# Reading a minibinder interface on a Flammeovirga DUF4251 protein

The binder covers a mixed surface on a DUF4251 domain-containing protein from Flammeovirga: a largely hydrophobic face of strands with acidic residues along one edge, neighbouring loops, and a short helix.

Target sequence: MRQFLRFNTLFYTSIILAMLAITHNVKAQEDFMINTGYVSTRTTLLNFNNGVSSRDLHPNSMIMLTIEGDKYRLAYLCIDELSDEAIEGSYEIVKTKSNGFKYEFDPVKIGDPKVNIFIPDGGNTWNIIVRYFDGRLINMSGVREITPEEYKILSTGKSPYTSK

Starting binder, a helical miniprotein of 83 residues: MRRRRRRRFLAALLRGVPEEDREPLIRLGESPNGLYAAVFAIGAIQHGSLSENPREILRWTAEELRREGTNPAAVAIIERVLR

Predicted starting complex, target first:
């Protein structure tokens, strides 16, 4: 038997192993928008207990989404400059479902809220929804990564979120 | 009130941040326009990387802080995480 065929087999095996190694070294592409901050243009508080009520907060939420291993951390803060009311949260969450435009997360800690992220078709902005077990919901809409230009405007002491 | 709420929010994010860095970062986040920069710096310490927009924001913030001379410890932290 000629070793000719065995050299070809080793060659293909080596190529396959190299491709597998390359694949194993590829960072997960489903990790979106990590280690960055966001702004929402509108934060709406909804309560479905005893009927539906809603309230908007201004200025809108500052949001941070990070990943550590297979867990995400969602942190947000919105201080309503008109009422001095604040909503804040920091939750470890695990992705359970995604289909490209909708992401569902369960909390790591029992009793913490569920989170949904919706990325509208063709849109540049998101909705992040925090769903509490007691029927309350926070909808952070118009979510987009904060830009350096937007930050510089905020840093000049002129808030784009306050009324005239 | 809003400064107190910002301090509480920032303190909740400080897991894994060295003790000596905590108060400078909280002071940065309590400043009128420093909240995002503080959160980004904390995230960079925790995760070792930042996207381009946060890095540019931190760079600009460090320049403004150096000009003001008000929080040199925060400038040092920002320069370290941008390295």
């Amino acid at each position: 038997m000629r070793q000719f065929l065995r050299f070809n087999t080793l060659f293909y095996t080596s190529i396959i192993l190299a491709m597998l190694a390359i694949t194993h070294n590829v960072k997960a592409q489903e990790d979106f928008m990590i280690n960055t901050g966001y702004v929402s243009t509108r934060t709406t508080l909804l309560n479905f207990n005893n009927g539906v009520s809603s309230r908007d907060l201004h200025p809108n939420s500052m949001i941070m989404l990070t990943i550590e291993g297979d867990k995400y951390r969602l942190a947000y803060l919105c201080i309503d400059e008109l009422s001095d009311e604040a909503i804040e949260g920091s939750y470890e969450i695990v992705k359970t479902k995604s289909n490209g435009f909708k992401y569902e997360f369960d909390p790591v800690k029992i009793g913490d809220p569920k989170v949904n992220i919706f990325i509208p078709d063709g849109g540049n902005t998101w909705n992040i929804i925090v769903r509490y077990f007691d029927g309350r919901l926070i909808n952070m809409s118009g979510v987009r990564e904060i830009t350096p230009e937007e930050y510089k405007i905020l840093s000049t002491g002129k808030s784009p979120y306050t009324s005239k | 009130m809003r400064r107190r709420r910002r301090r509480r929010f920032l303190a909740a994010l400080l897991r894994g941040v060295p003790e000596e860095d905590r108060e400078p970062l909280i002071r940065l986040g309590e400043s009128p326009n420093g909240l995002y920069a503080a959160v980004f710096a904390i995230g960079a310490i925790q995760h070792g990387s930042l996207s381009e927009n946060p890095r540019e924001i931190l760079r600009w913030t460090a320049e403004e802080l150096r000009r003001e001379g008000t929080n040199p410890a925060a400038v040092a932290i920002i320069e370290r995480v941008l390295r």

All structures and outcomes here are computer predictions, not measurements of binding. Each step makes its substitutions in the binder that is then the running best.

## Step 1

Q: What do R2→S in helix 1 and S51→T in a loop do?

A: The ranking hardly moves, so the starting design stays. Serine gives up the arginine's salt bridges to target E81 and D84, and threonine loses a hydrogen bond to the backbone of target I34. Those contacts appear dispensable here.

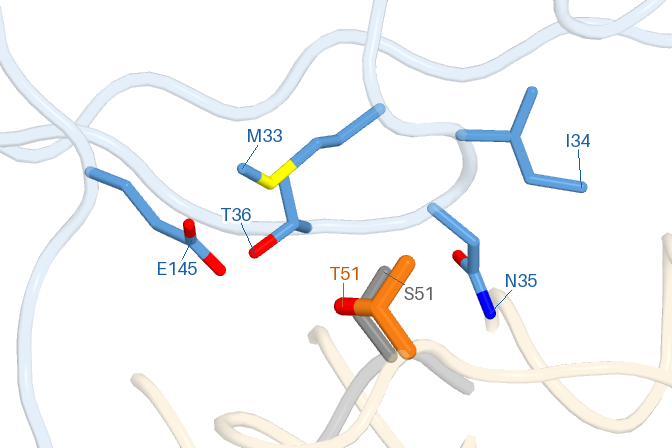
S51→T beside target I34, T36 and E145, with the old side chain gray, the new one orange and target residues blue. Dashes in these pictures mark polar contacts in a single prediction; some don't hold up in repeat predictions, and the text doesn't count them.

## Step 2

Q: How does helix 1 respond to R6→E and L13→F?

A: The pair scores level with the running best and is set aside. Position 6 only grazes the target with either charge. Phenylalanine reaches target M64, R73 and A75, but binder F9 and V39 lose target M62, perhaps cancelling any benefit.

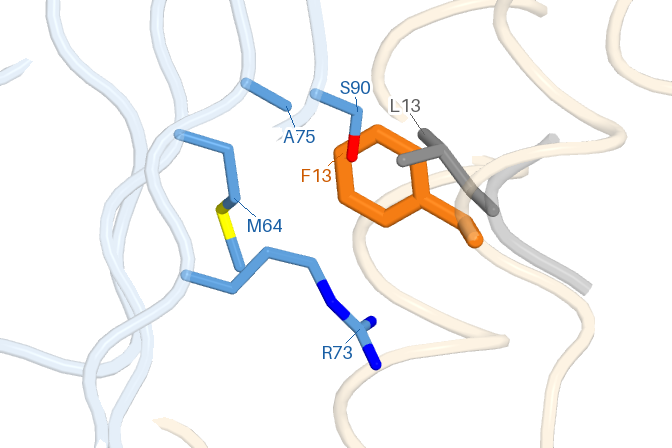
L13→F near target M64, R73 and A75.

## Step 3

Q: What about Y36→F with F40→I, both in helix 3?

A: The calculation has no real preference, and neither is kept. The ring at 36 still meets target M62, I146 and Y151, while the smaller isoleucine lets go of target G37 and I146. This joint result cannot separate their effects.

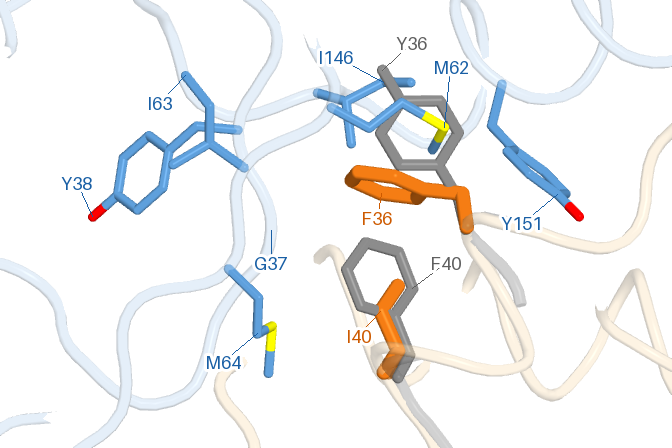
Y36→F and F40→I among target G37, M62, M64, I146 and Y151.

## Step 4

Q: What happens with W60→F in helix 4?

A: It ranks about the same, so tryptophan stays. The smaller ring loses target S155 but still lies against target Y151 and K152, which suggests that either aromatic can cover this spot.

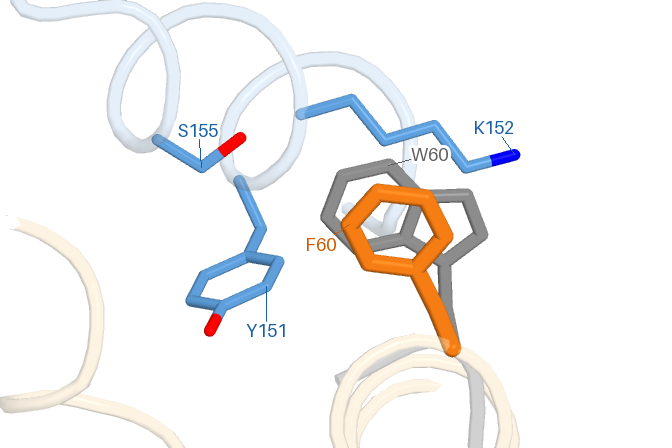
W60→F beside target Y151, K152 and S155.

## Step 5

Q: And E56→P, in the same helix?

A: This is a predicted loss and is dropped. Glutamate rests against target P148, but the proline variant cannot be placed reliably, so its contacts are unknown. Proline lacks a backbone NH and may disturb the helix.

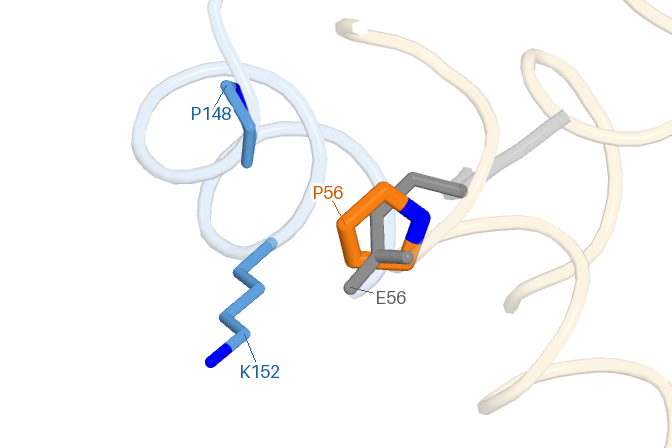
E56→P near target P148 and K152.

## Step 6

Q: What comes of L35→M in helix 3?

A: The score is essentially unchanged, and leucine remains. Flexible methionine settles against target M62, which leucine only brushes, while binder N33 loses its hydrogen bond to the backbone of target S155.

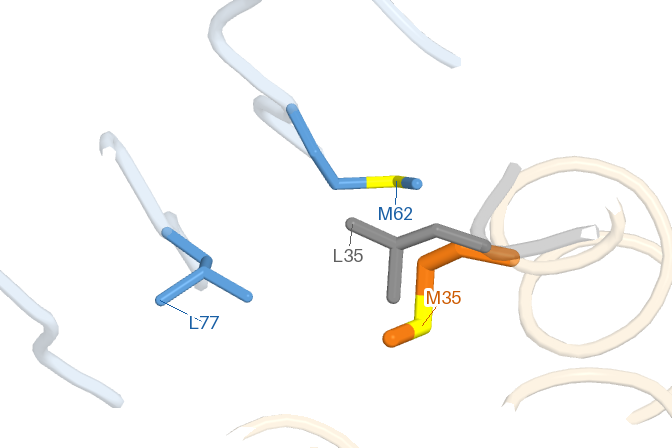
L35→M near target M62 and L77.

## Step 7

Q: How does L35→N fare alongside P54→F in helix 4?

A: They tie with the running best and are not adopted. The binder shifts, and position 54 moves from target T36 to M64, while asparagine makes little contact. Binder F40 gains target M62 as binder F9 loses it, so contacts seem merely redistributed.

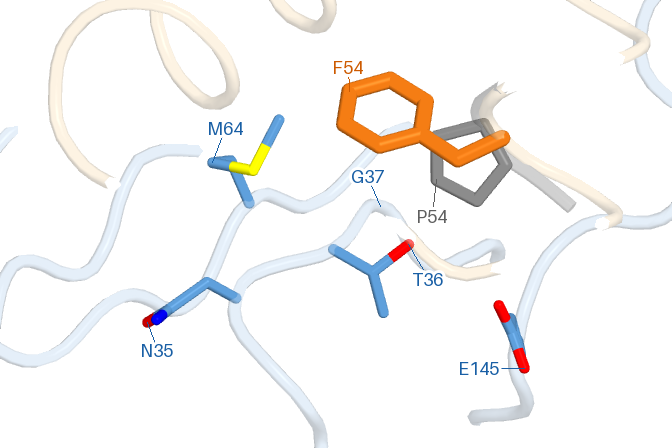
P54→F with target T36 and M64.

## Step 8

Q: What follows from N33→A in helix 3 with P54→Q?

A: The result is a large predicted gain and becomes the running best. Position 33 gives up hydrogen bonds to target Y151 and S155, and alanine nestles against Y151, L154 and S155. Glutamine donates or accepts a hydrogen bond at target T36, which proline only touches.

Binder P32 and A37 also close onto the target helix and binder L13 reaches target M64, although binder H47 loses target T66 and I67. Snugger seating and the new polar bond are both plausible causes, but neither substitution is tested alone.

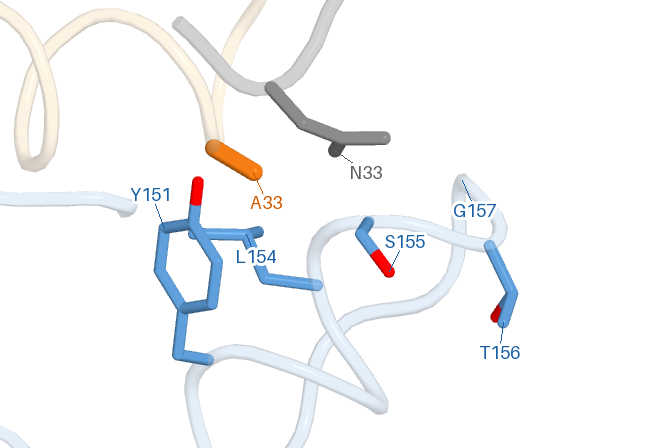
N33→A beside target Y151, L154 and S155.

## Step 9

Q: With A33 and Q54 in place, what does G43→Q in helix 3 do?

A: It ranks better and is carried forward. Glycine has no stable contact, whereas glutamine reaches target N35 and T36 and hydrogen-bonds to T36. A long, neutral amide seems to suit this polar loop, and replacing glycine may also steady the helix.

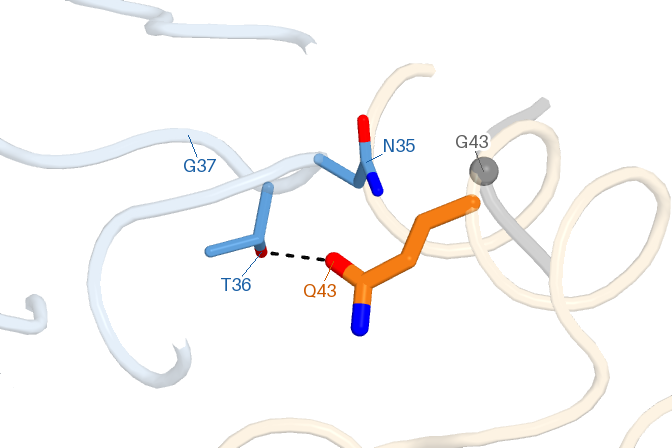
G43→Q beside target N35, T36 and G37.

## Step 10

Q: What does the isomer swap I57→L do in helix 4?

A: Leucine scores below the running best and is discarded. Both side chains touch target P148 and Y151, so the contact partners do not explain the result. Binder E56 does lose target P148, hinting that the different branching alters the local fit.

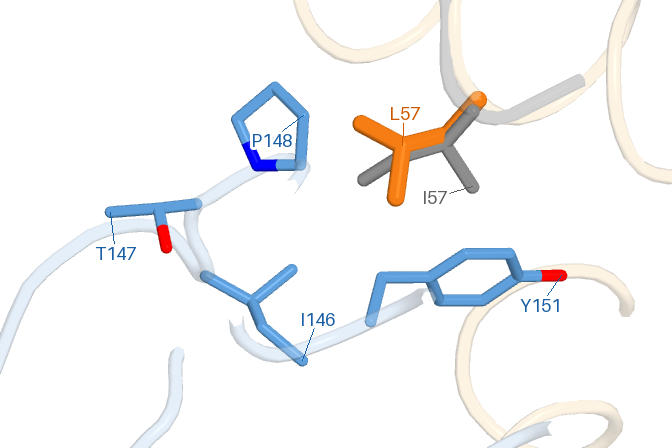
I57→L beside target P148 and Y151.

## Step 11

Q: One turn earlier, how does N53→Y fare?

A: It is strongly disfavored by the calculation, so asparagine stays. Tyrosine keeps target P148 and adds contact with I146, including a hydrogen bond to its backbone. Yet binder R2, R5 and R6 lose contacts with target D84, E88 and I79, respectively. Accommodating the ring may unseat distant helix 1.

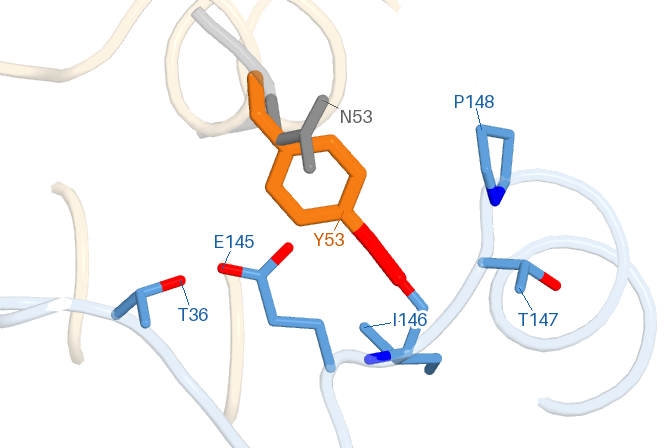
N53→Y near target I146 and P148, with the old binder laid onto the new pose.

## Step 12

Q: What happens when R6→Y accompanies E56→N?

A: The design ranks far worse and is abandoned. Tyrosine keeps the contacts with target L77 and I79 but cannot replace arginine's salt bridge to target E81. The shorter asparagine loses target P148.

Either could be responsible. The charge reversal at 6 in step 2 was tolerated, but in a design where R6 was scarcely engaged.

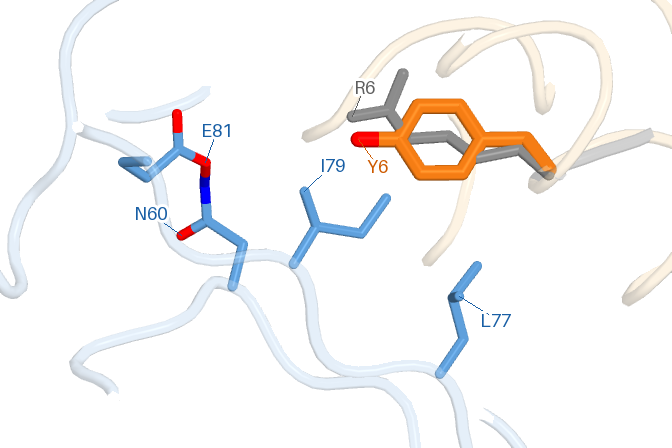
R6→Y near target L77, I79 and E81.

## Step 13

Q: What is the effect of R5→Q in helix 1?

A: The calculation disfavors it, and R5 remains. Arginine lies along target L77 and A86 and forms a salt bridge with E88, while glutamine only skims them. Both reach and positive charge probably matter at this acidic edge.

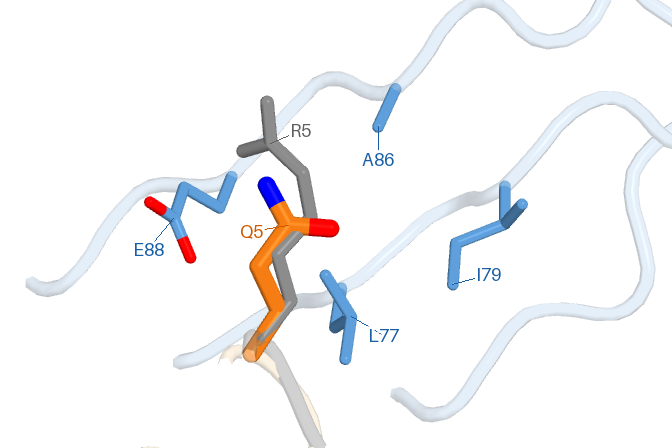
R5→Q near target L77, A86 and E88.

## Step 14

Q: How does Y36→F do on its own?

A: It scores below the running best and is not kept. The ring retains target V39, M62, I146, Y151 and L154, but the hydrogen bond to the backbone of target S61 disappears, and binder Q43 loses target T36.

The starting design lacks that S61 bond, which may be why the same substitution, paired with F40→I, costs nothing evident in step 3.

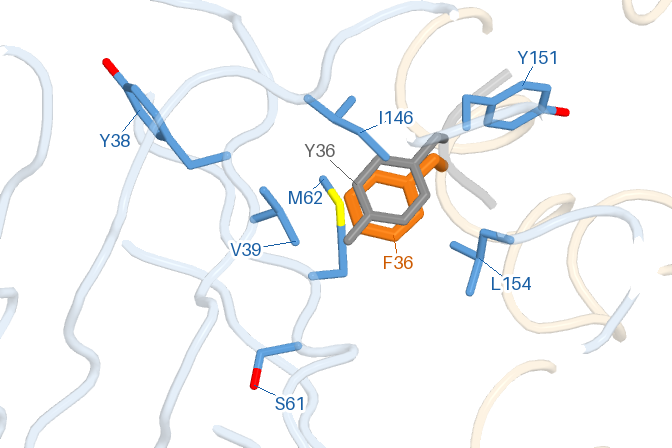
Y36→F among target V39, S61, M62, I146 and Y151.

## Step 15

Q: What does F40→R bring to helix 3?

A: It brings a predicted loss, so phenylalanine stays. Arginine hydrogen-bonds to the backbone of target G37 but loses target I146. Since isoleucine also loses that contact in step 3 without an overall penalty, the charge may be part of the trouble in this nonpolar spot.

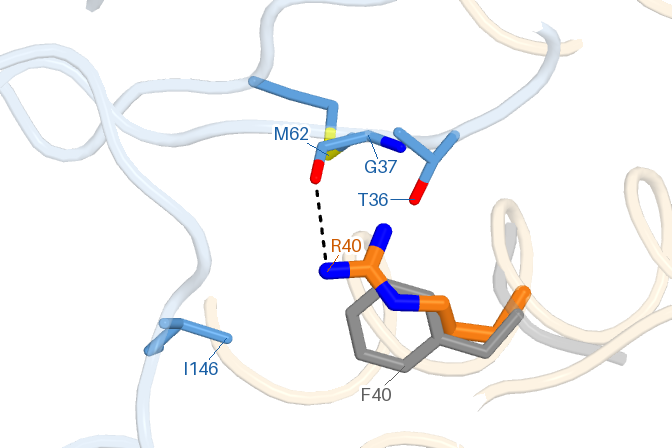
F40→R near target G37 and I146.

## Step 16

Q: What about Y36→L?

A: Leucine ranks far worse and is rejected. It holds target M62 and Y151 but loses V39, I146, L154 and the S61 hydrogen bond, and helix 1 sheds contacts too. Set beside the milder result for phenylalanine, this suggests that the ring and hydroxyl each contribute.

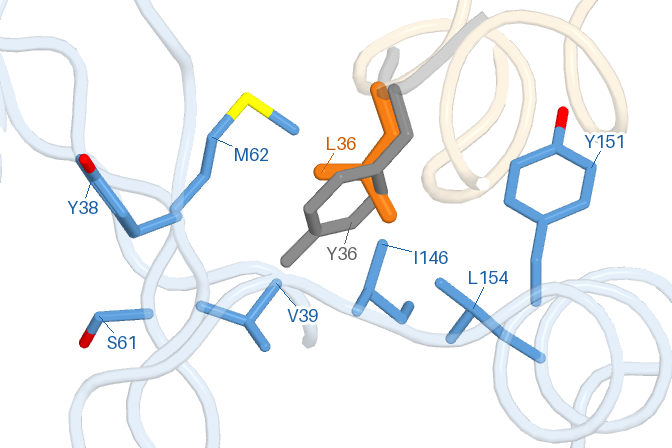
Y36→L among target S61, M62, I146, Y151 and L154.

## What this target wants

The overall best is the design from step 9, carrying N33→A, G43→Q and P54→Q. It ranks far above the start, and its interface is predicted with confidence.

Its sequence: MRRRRRRRFLAALLRGVPEEDREPLIRLGESPAGLYAAVFAIQAIQHGSLSENQREILRWTAEELRREGTNPAAVAIIERVLR

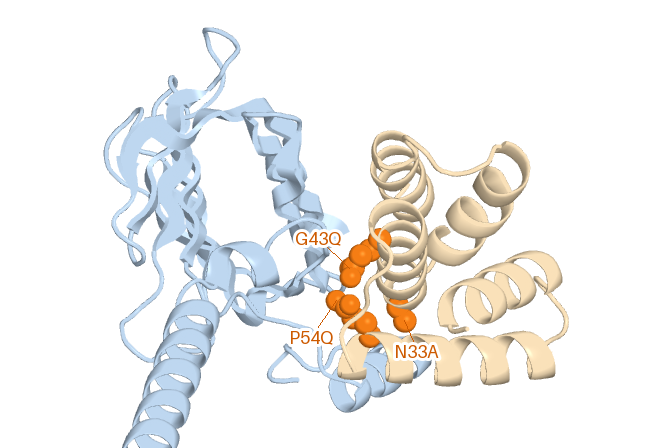
The final complex, with the target pale blue, the binder pale orange and side chains that differ from the start as orange spheres.

The predictions favor a hydrophobic centre with polar contacts around it. Binder Y36 sits between the target's strands and helix, where an aromatic ring with a hydroxyl does best. Nonpolar binder F9, V39 and F40 cover the surrounding patch of target M62, M64, L77 and I146, though F9 and V39 are never varied.

Against the target helix, the calculation favors isoleucine at binder 57, accepts either tested aromatic at 60, and prefers small A33 in combination with Q54. Glutamines at binder 43 and 54 supply hydrogen bonds to target T36. At the acidic edge, binder R5 pairs with target E88 and R6 with E81, with the clearer evidence for R5.

In the improved design, the predictions argue against trimming Y36, putting arginine at 40, adding a bulky ring at 53, changing the branching at 57, or neutralizing R5. Proline at 56 is disfavored in the starting design. An added contact is no guarantee of a predicted gain, especially when others are lost across the interface.